User: The target is the ATP-dependent Clp protease proteolytic subunit from Caballeronia.

Target sequence: MGDLFLNYQAPINEPSINNLHTLLTIVLTRPTPPTSITVLMNSLGGQVHAGVASYSFIKALPAPINFINVGNVDSIASIVFLAGAKRIAVPSATFYLHSSNRTFNGPQGIAAVEEALSSLRSDNERMATIIAQETLIEKTNIGGIFLHGRTMNADEAKTHGLIHEIRALAMPSGSEVMQVAAAY

Starting binder: MKKLSKKQREKMRRLQLRFFKDNYGKEPDEEVKRKVDEVLDEFDVDDDEKVNKAYDKFEELFKKLT

Predicted structure:
């Protein structure tokens, strides 16, 4: 038994995240579970609700889950990534943090606009709370990051506590590798 | 010269103790806590590069304690 890698290259949406959680649940209930479980992540983000729920679920799992940013971890994908017990980025990886947004289609009355504003503020607050809990970034500084967006390379991410280590990706001989089915 | 504030130091301490628990599978006892405090005291972390070096030092320490 050895290292298991789960390859997650997908947006953060309910079906892709469900596929990841399904594989994690199956692997953790094997008679002989792997000695380490690492999610390889490349994701431009997606749905805030799916990402926050995924963070909560992965944090609650009875074994540590590691994450490696293998390319891009952007937006709500960074929140899922922050559930990692050990967080790694390859030297060329980037993180992009920005606020949630909403698309409006067709006419909107004042009540719908007020609900949208309330929802966006709630989403930003949840993301900011998790970032402040898991990294060295202070909550009072996150407002500015969200207003303008912030791209970080691997060195900056380590300085801010988004990752613990910068390391080239290596999957040793004998490692088990699973592809997480992506949905778009 | 920019030093970590008292608040930033306590945050780094909390994060390092949680990292230990999560990655080494046991609650930090008083010896682990004392060693973390020693690393924090040895590093006058006053800029982003020194914070990065402190993370590396903690990992070396935790490998020795386990």
């Amino acid at each position: 038994m050895g290292d298991l890698f789960l390859n997650y290259q997908a947006p953060i949406n309910e079906p892709s995240i469900n596929n990841l959680h399904t594989l994690l649940t199956i692997v953790l209930t094997r008679p002989t579970p792997p000695t380490s479980i690492t999610v390889l992540m490349n994701s431009l983000g997606g749905q805030v609700h799916a990402g926050v729920a995924s963070y909560s679920f992965i944090k609650a799992l009875p074994a540590p889950i590691n994450f490696i940013n293998v390319g891009n971890v952007d937006s709500i994908a960074s929140i899922v990534f922050l559930a990692g017990a050990k967080r790694i980025a390859v030297p060329s990886a980037t993180f992009y943090l920005h606020s949630s947004n909403r698309t409006f289609n067709g006419p909107q009355g004042i009540a719908a606009v007020e609900e949208a504003l309330s929802s966006l503020r709630s989403d930003n607050e949840r993301m900011a709370t998790i970032i402040a809990q898991e990294t060295l970034i202070e909550k009072t500084n996150i407002g500015g990051i969200f207003l303008h967006g912030r791209t970080m390379n691997a060195d900056e991410a380590k300085t801010h506590g988004l990752i613990h280590e910068i390391r080239a990706l290596a999957m040793p001989s004998g490692s088990e590798v699973m592809q997480v089915a992506a949905a778009y | 010269m920019k030093k970590l504030s008292k608040k930033q130091r306590e945050k780094m301490r909390r994060l390092q103790l949680r990292f230990f628990k999560d990655n080494y599978g046991k609650e930090p006892d008083e010896e682990v806590k004392r060693k973390v405090d020693e690393v924090l005291d040895e590093f006058d972390v006053d800029d982003d590069e020194k914070v990065n070096k402190a993370y590396d030092k903690f990992e070396e320490l935790f490998k020795k304690l386990t």

Expert: Every structure and outcome here is a model's prediction, not a measurement.

User: Imagine the binder carrying M12L+F19I. Its M12 rests on target L136, and F19 on target K86 and H164. How would affinity compare?

Expert: Lower predicted affinity than the starting binder, which remains the reference. No reliable pose emerges, so contacts cannot explain the drop.

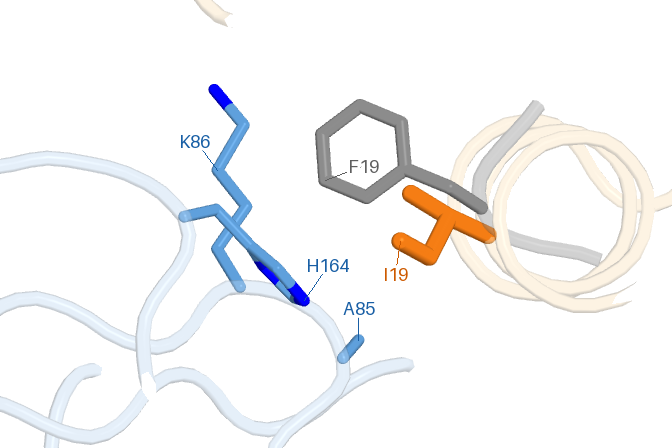
F19I beside target A85, K86 and H164, with the old side chain gray, the new one orange and target residues blue. Dashes in these pictures mark polar contacts in a single prediction; the text follows the consensus of the predictions, so the two can differ.

User: Tag M12E+L15Y as better, worse or tie. M12 touches target L136, and L15 lies against target E134 and T135.

Expert: Worse, by prediction, with no dependable pose. A charge beside target L136 may be unfavorable, or tyrosine too bulky.

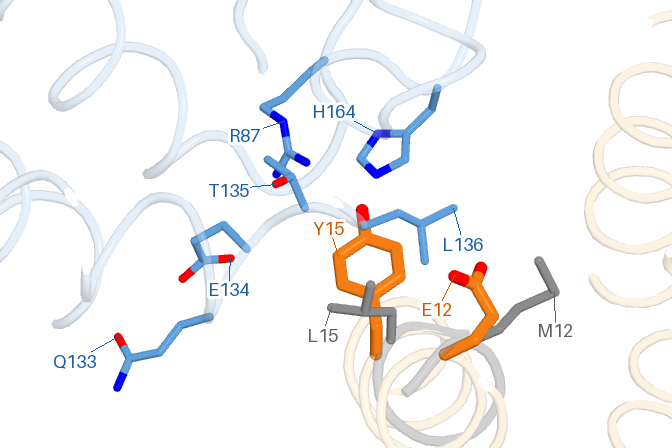
L15Y+M12E overlaid on the reference pose, near target E134, T135 and L136.

User: After L15N+D22N+D56E, is binding more or less avid? L15 meets target E134 and T135, D22 grazes target K59, P64 and A85, and D56 pairs with target K158.

Expert: Less avid, the prediction suggests. Placement is uncertain, but polar asparagine may replace leucine's packing poorly.

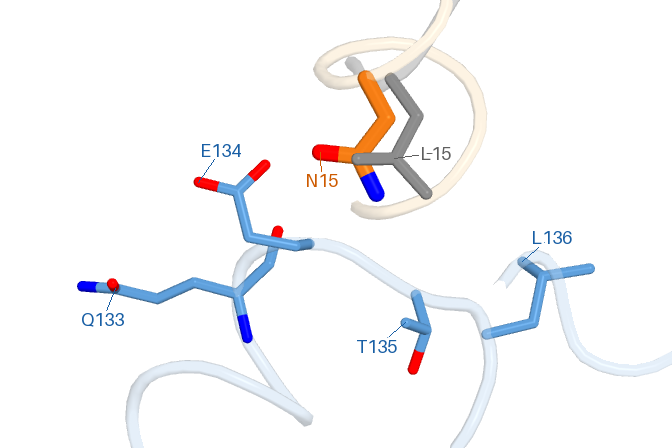
L15N overlaid on the reference pose, near target E134 and T135.

User: How would K11M+R14L+D48N compare? K11 hydrogen-bonds to the target backbone at A132, T135 and I137, touches L136 and pairs with E138. R14 grazes target Q133, and D48 meets target T159.

Expert: Lower expected affinity, without a trustworthy pose. Methionine cannot supply lysine's hydrogen bonds or charge, a plausible cause.

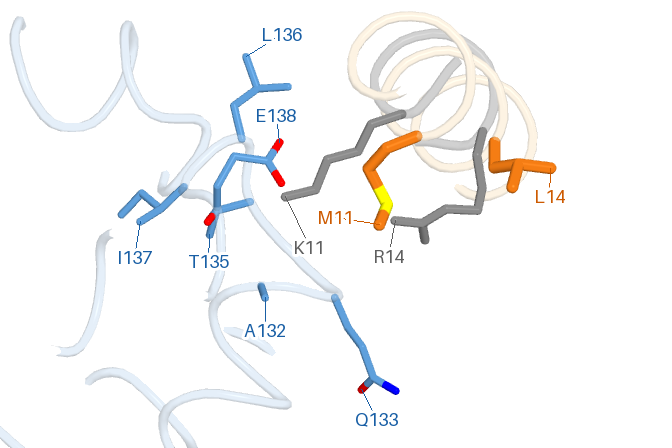
K11M+R14L overlaid on the reference pose, near target A132, Q133, T135, I137 and E138.

User: Better, worse or tie for F19Y+D48P? F19 lies against target K86 and H164, and D48 against target T159.

Expert: Better, as modelled, so this mutant becomes the reference. Y19 keeps both partners, P48 only brushes target T159, and binder E59 no longer sits close to target E165. Relieved charge repulsion may contribute.

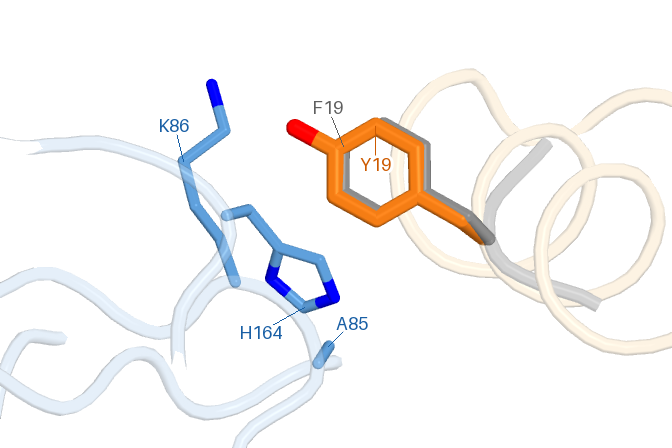
F19Y beside target A85, K86 and H164.

User: Does Y19F+K21R+K57I bind more or less avidly? Y19 touches target K86 and H164, while K21 and K57 have no lasting contacts.

Expert: Apparently neither; predicted binding is about the same, and the reference stays. F19 keeps those partners and R21 and I57 remain unengaged, though contacts shift elsewhere. The hydroxyl seems dispensable, hinting that D48P drove the previous gain.

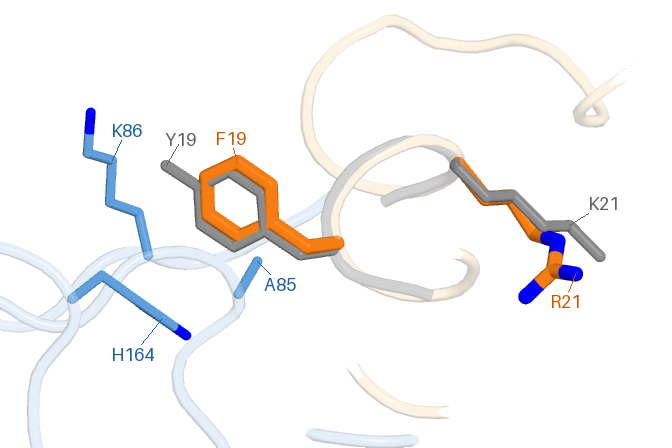
Y19F+K21R with target A85, K86 and H164.

User: Imagine K7R+P48F+E59D. K7 and E59 form salt bridges with target E138 and K86 respectively, and P48 brushes target T159. How would affinity compare?

Expert: Lower than the reference, by prediction. F48 lies against target D155, E156 and T159, but R7 merely touches target E138 and D59 disengages. The added packing may not repay the lost salt bridges.

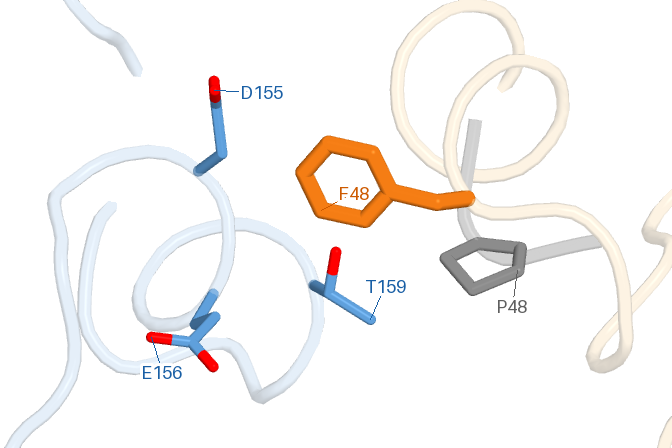
P48F beside target D155, E156 and T159.

User: Tag D22F+D56S as better, worse or tie. D22 grazes target P64 and A85, and D56 pairs with target K158.

Expert: Far worse, as computed, with no settled pose. Serine cannot keep the salt bridge, and phenylalanine may crowd the interface edge.

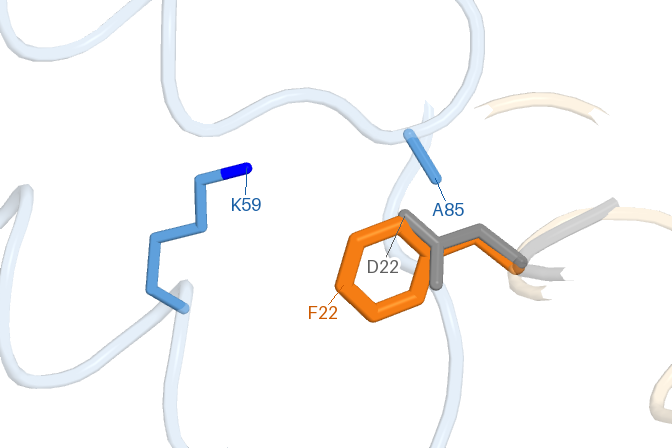
D22F overlaid on the reference pose, near target K59 and A85.

User: Is R14L+E59R more or less avid? R14 skims target Q133, and E59 pairs with target K86.

Expert: Modelled binding looks unchanged, so the reference stands. L14 has no stable partner, R59 grazes target H164 and E165, and binder K11 loses its salt bridge to target E138. Neither lost bridge appears essential.

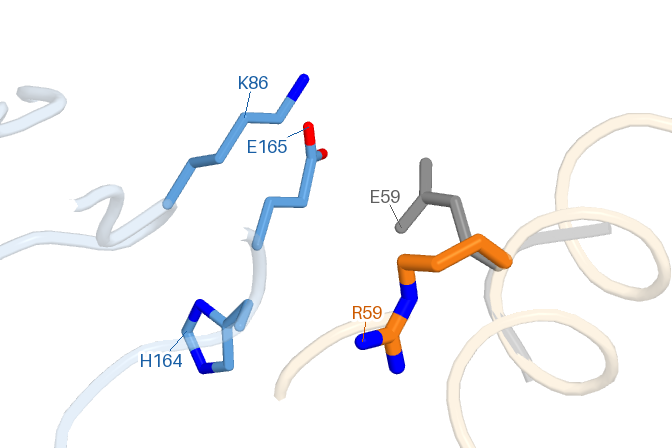
E59R beside target K86, H164 and E165.

User: How would R14E+R18M+Y55I compare? R14 skims target Q133, R18 pairs with target E134 near the like-charged target K59, and Y55 rests on target L136 and K158.

Expert: Much lower predicted affinity, and the binder cannot be placed reliably. Since position 14 has tolerated a change, losing R18's salt bridge or putting a beta-branched residue at 55 seems more suspect.

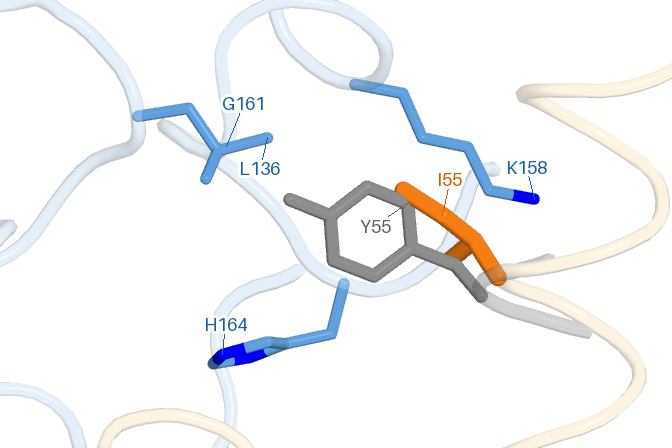
Y55I overlaid on the reference pose, near target L136, K158, G161 and H164.

User: Better, worse or tie for N52H+E59L? N52 touches target K158 and hydrogen-bonds to target T159, while E59 pairs with target K86.

Expert: Better, by prediction, and both mutations carry forward. H52 lies against target D155, K158 and T159, hydrogen-bonding to T159 and the D155 backbone. L59 meets target E165, and binder N23 shifts its packing from target A85 to K86. A neutral residue at 59 may suit this patch of mixed charges.

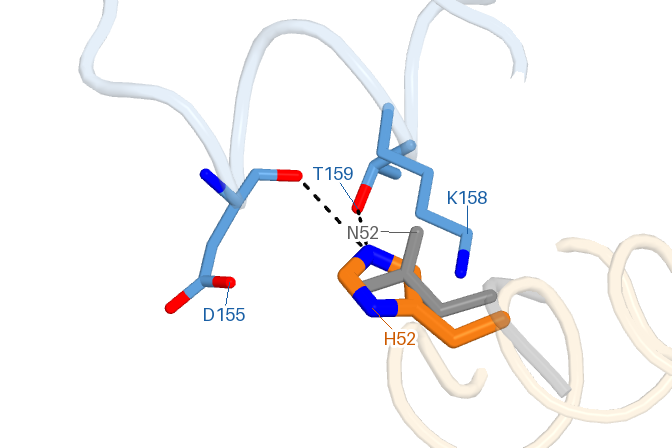
N52H beside target D155, K158 and T159.

User: After Y19E+P48Q+Y55M, is binding more or less avid? Y19 touches target K86 and H164, P48 brushes target T159, and Y55 meets target L136 and K158.

Expert: Far less avid, as modelled. Q48 hydrogen-bonds to target T159, but E19 only grazes target A85 and H164, and M55 keeps just target K158. Binder L15 and N23 also lose contacts. Reduced nonpolar packing probably outweighs the new bond.

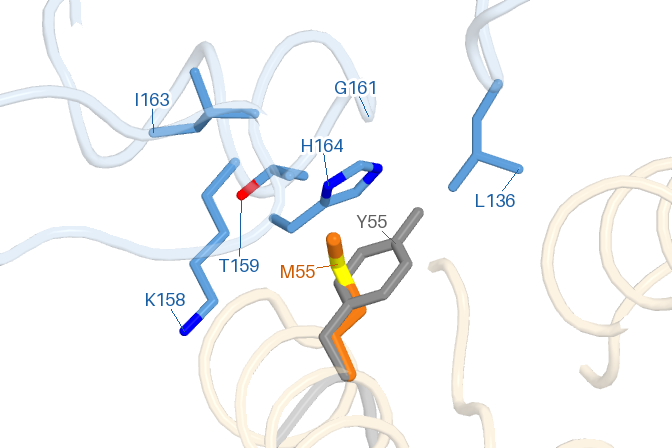
Y55M beside target L136, K158, T159 and H164.

User: Imagine L15W+R18K. L15 lies against target E134 and T135, and R18 pairs with that same E134. How would affinity compare?

Expert: Much lower expected affinity, with no credible pose. Tryptophan may overfill leucine's site, and lysine may not reproduce arginine's reach.

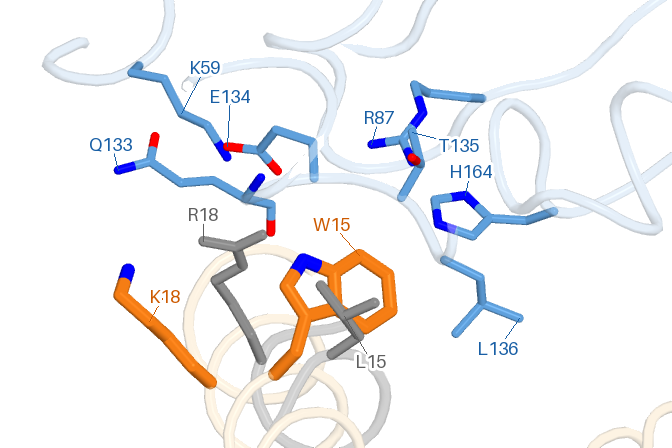
L15W+R18K overlaid on the reference pose, near target K59, E134 and T135.

User: Tag P48G+H52N+Y55L as better, worse or tie. P48 brushes target T159, H52 engages target D155, K158 and T159, and Y55 rests on target L136 and K158.

Expert: Better, as computed, making this the reference. G48 still brushes target T159. N52 hydrogen-bonds to the target backbone at D155 and T159 and to the T159 side chain, while L55 retains tyrosine's partners. Leucine may fit more compactly, though no mutation is isolated.

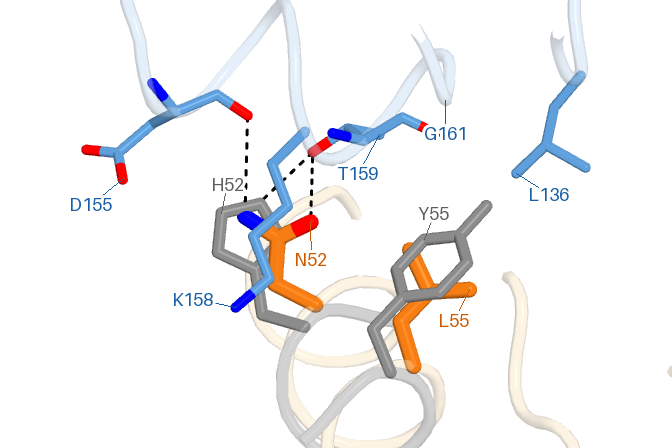
H52N+Y55L beside target L136, D155, K158 and T159.

User: Does N52H+L59E bind more or less avidly? N52 bonds to target D155 and T159, and L59 leans on target E165.

Expert: Far less avidly, the prediction suggests. H52 lacks the bond to the target's T159 backbone, E59 only skims target K86, and binder L55 leaves target L136. Histidine featured in an earlier gain, so glutamate near the acidic target E165 is the likelier cause.

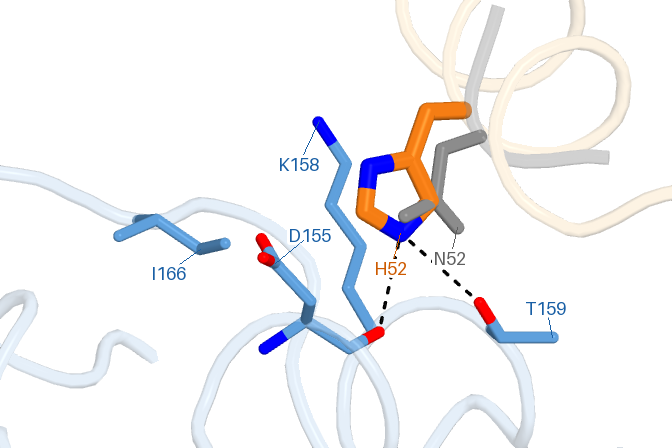
N52H beside target D155, K158, T159 and I166.

User: How would N52H+L55N+L59E compare? N52 bonds to target D155 and T159, L55 rests on target L136 and K158, and L59 on target E165.

Expert: Much lower predicted affinity than the reference. H52 keeps target D155 and K158 but loses T159, while N55 and E59 merely graze target K158 and K86 respectively. Polar replacements for both leucines probably loosen this helix's hold.

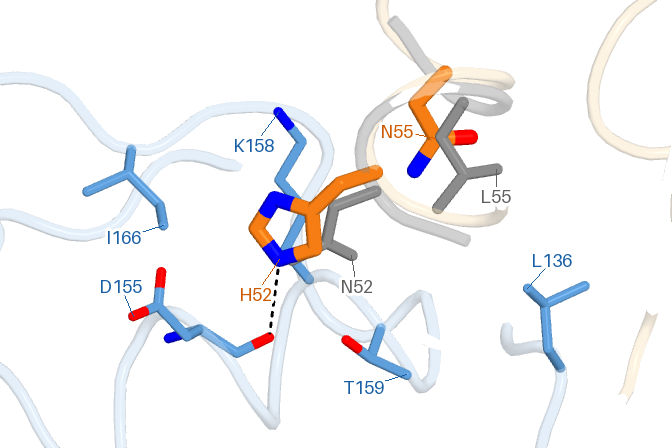
N52H+L55N beside target L136, D155, K158 and T159.

User: Which design is best overall?

Expert: The one carrying F19Y+D48G+Y55L+E59L, predicted to be far better than the start, with a confidently modelled interface.

Final sequence: MKKLSKKQREKMRRLQLRYFKDNYGKEPDEEVKRKVDEVLDEFDVDDGEKVNKALDKFLELFKKLT

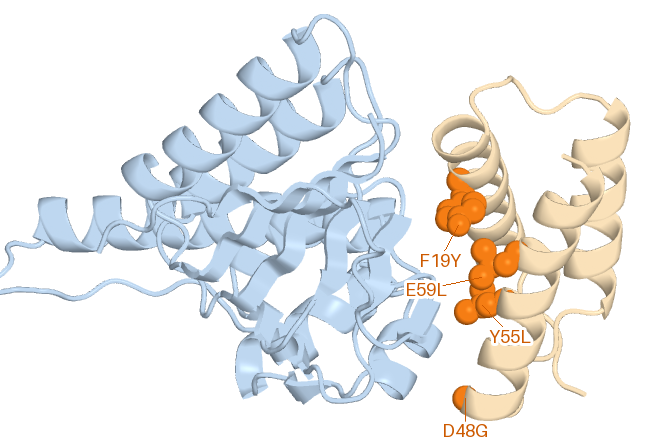
The final complex, with the target pale blue, the binder pale orange and side chains that differ from the start as orange spheres.

User: What does this target want from a binder?

Expert: On the binder's first helix, the predictions favor keeping K7 and K11 facing target E138, with K11 also bonding to the target backbone, and R18 facing target E134. They favor medium-sized nonpolar residues at 12 and 15 against target E134 to L136, and an aromatic ring at 19 against target H164. Binder N23 adds a hydrogen bond to the target's A85 backbone.

On the third helix, they favor glycine or proline at 48, a hydrogen-bonding residue at 52 for target D155 and T159, and aspartate at 56 for target K158. Leucine suits both 55, against target L136 and K158, and 59, against target E165.

They disfavor mutants with bulky or polar residues at 15, a nonaromatic residue at 19, asparagine at 55 or a return to glutamate at 59. Because every mutant combines changes, these preferences remain inferences.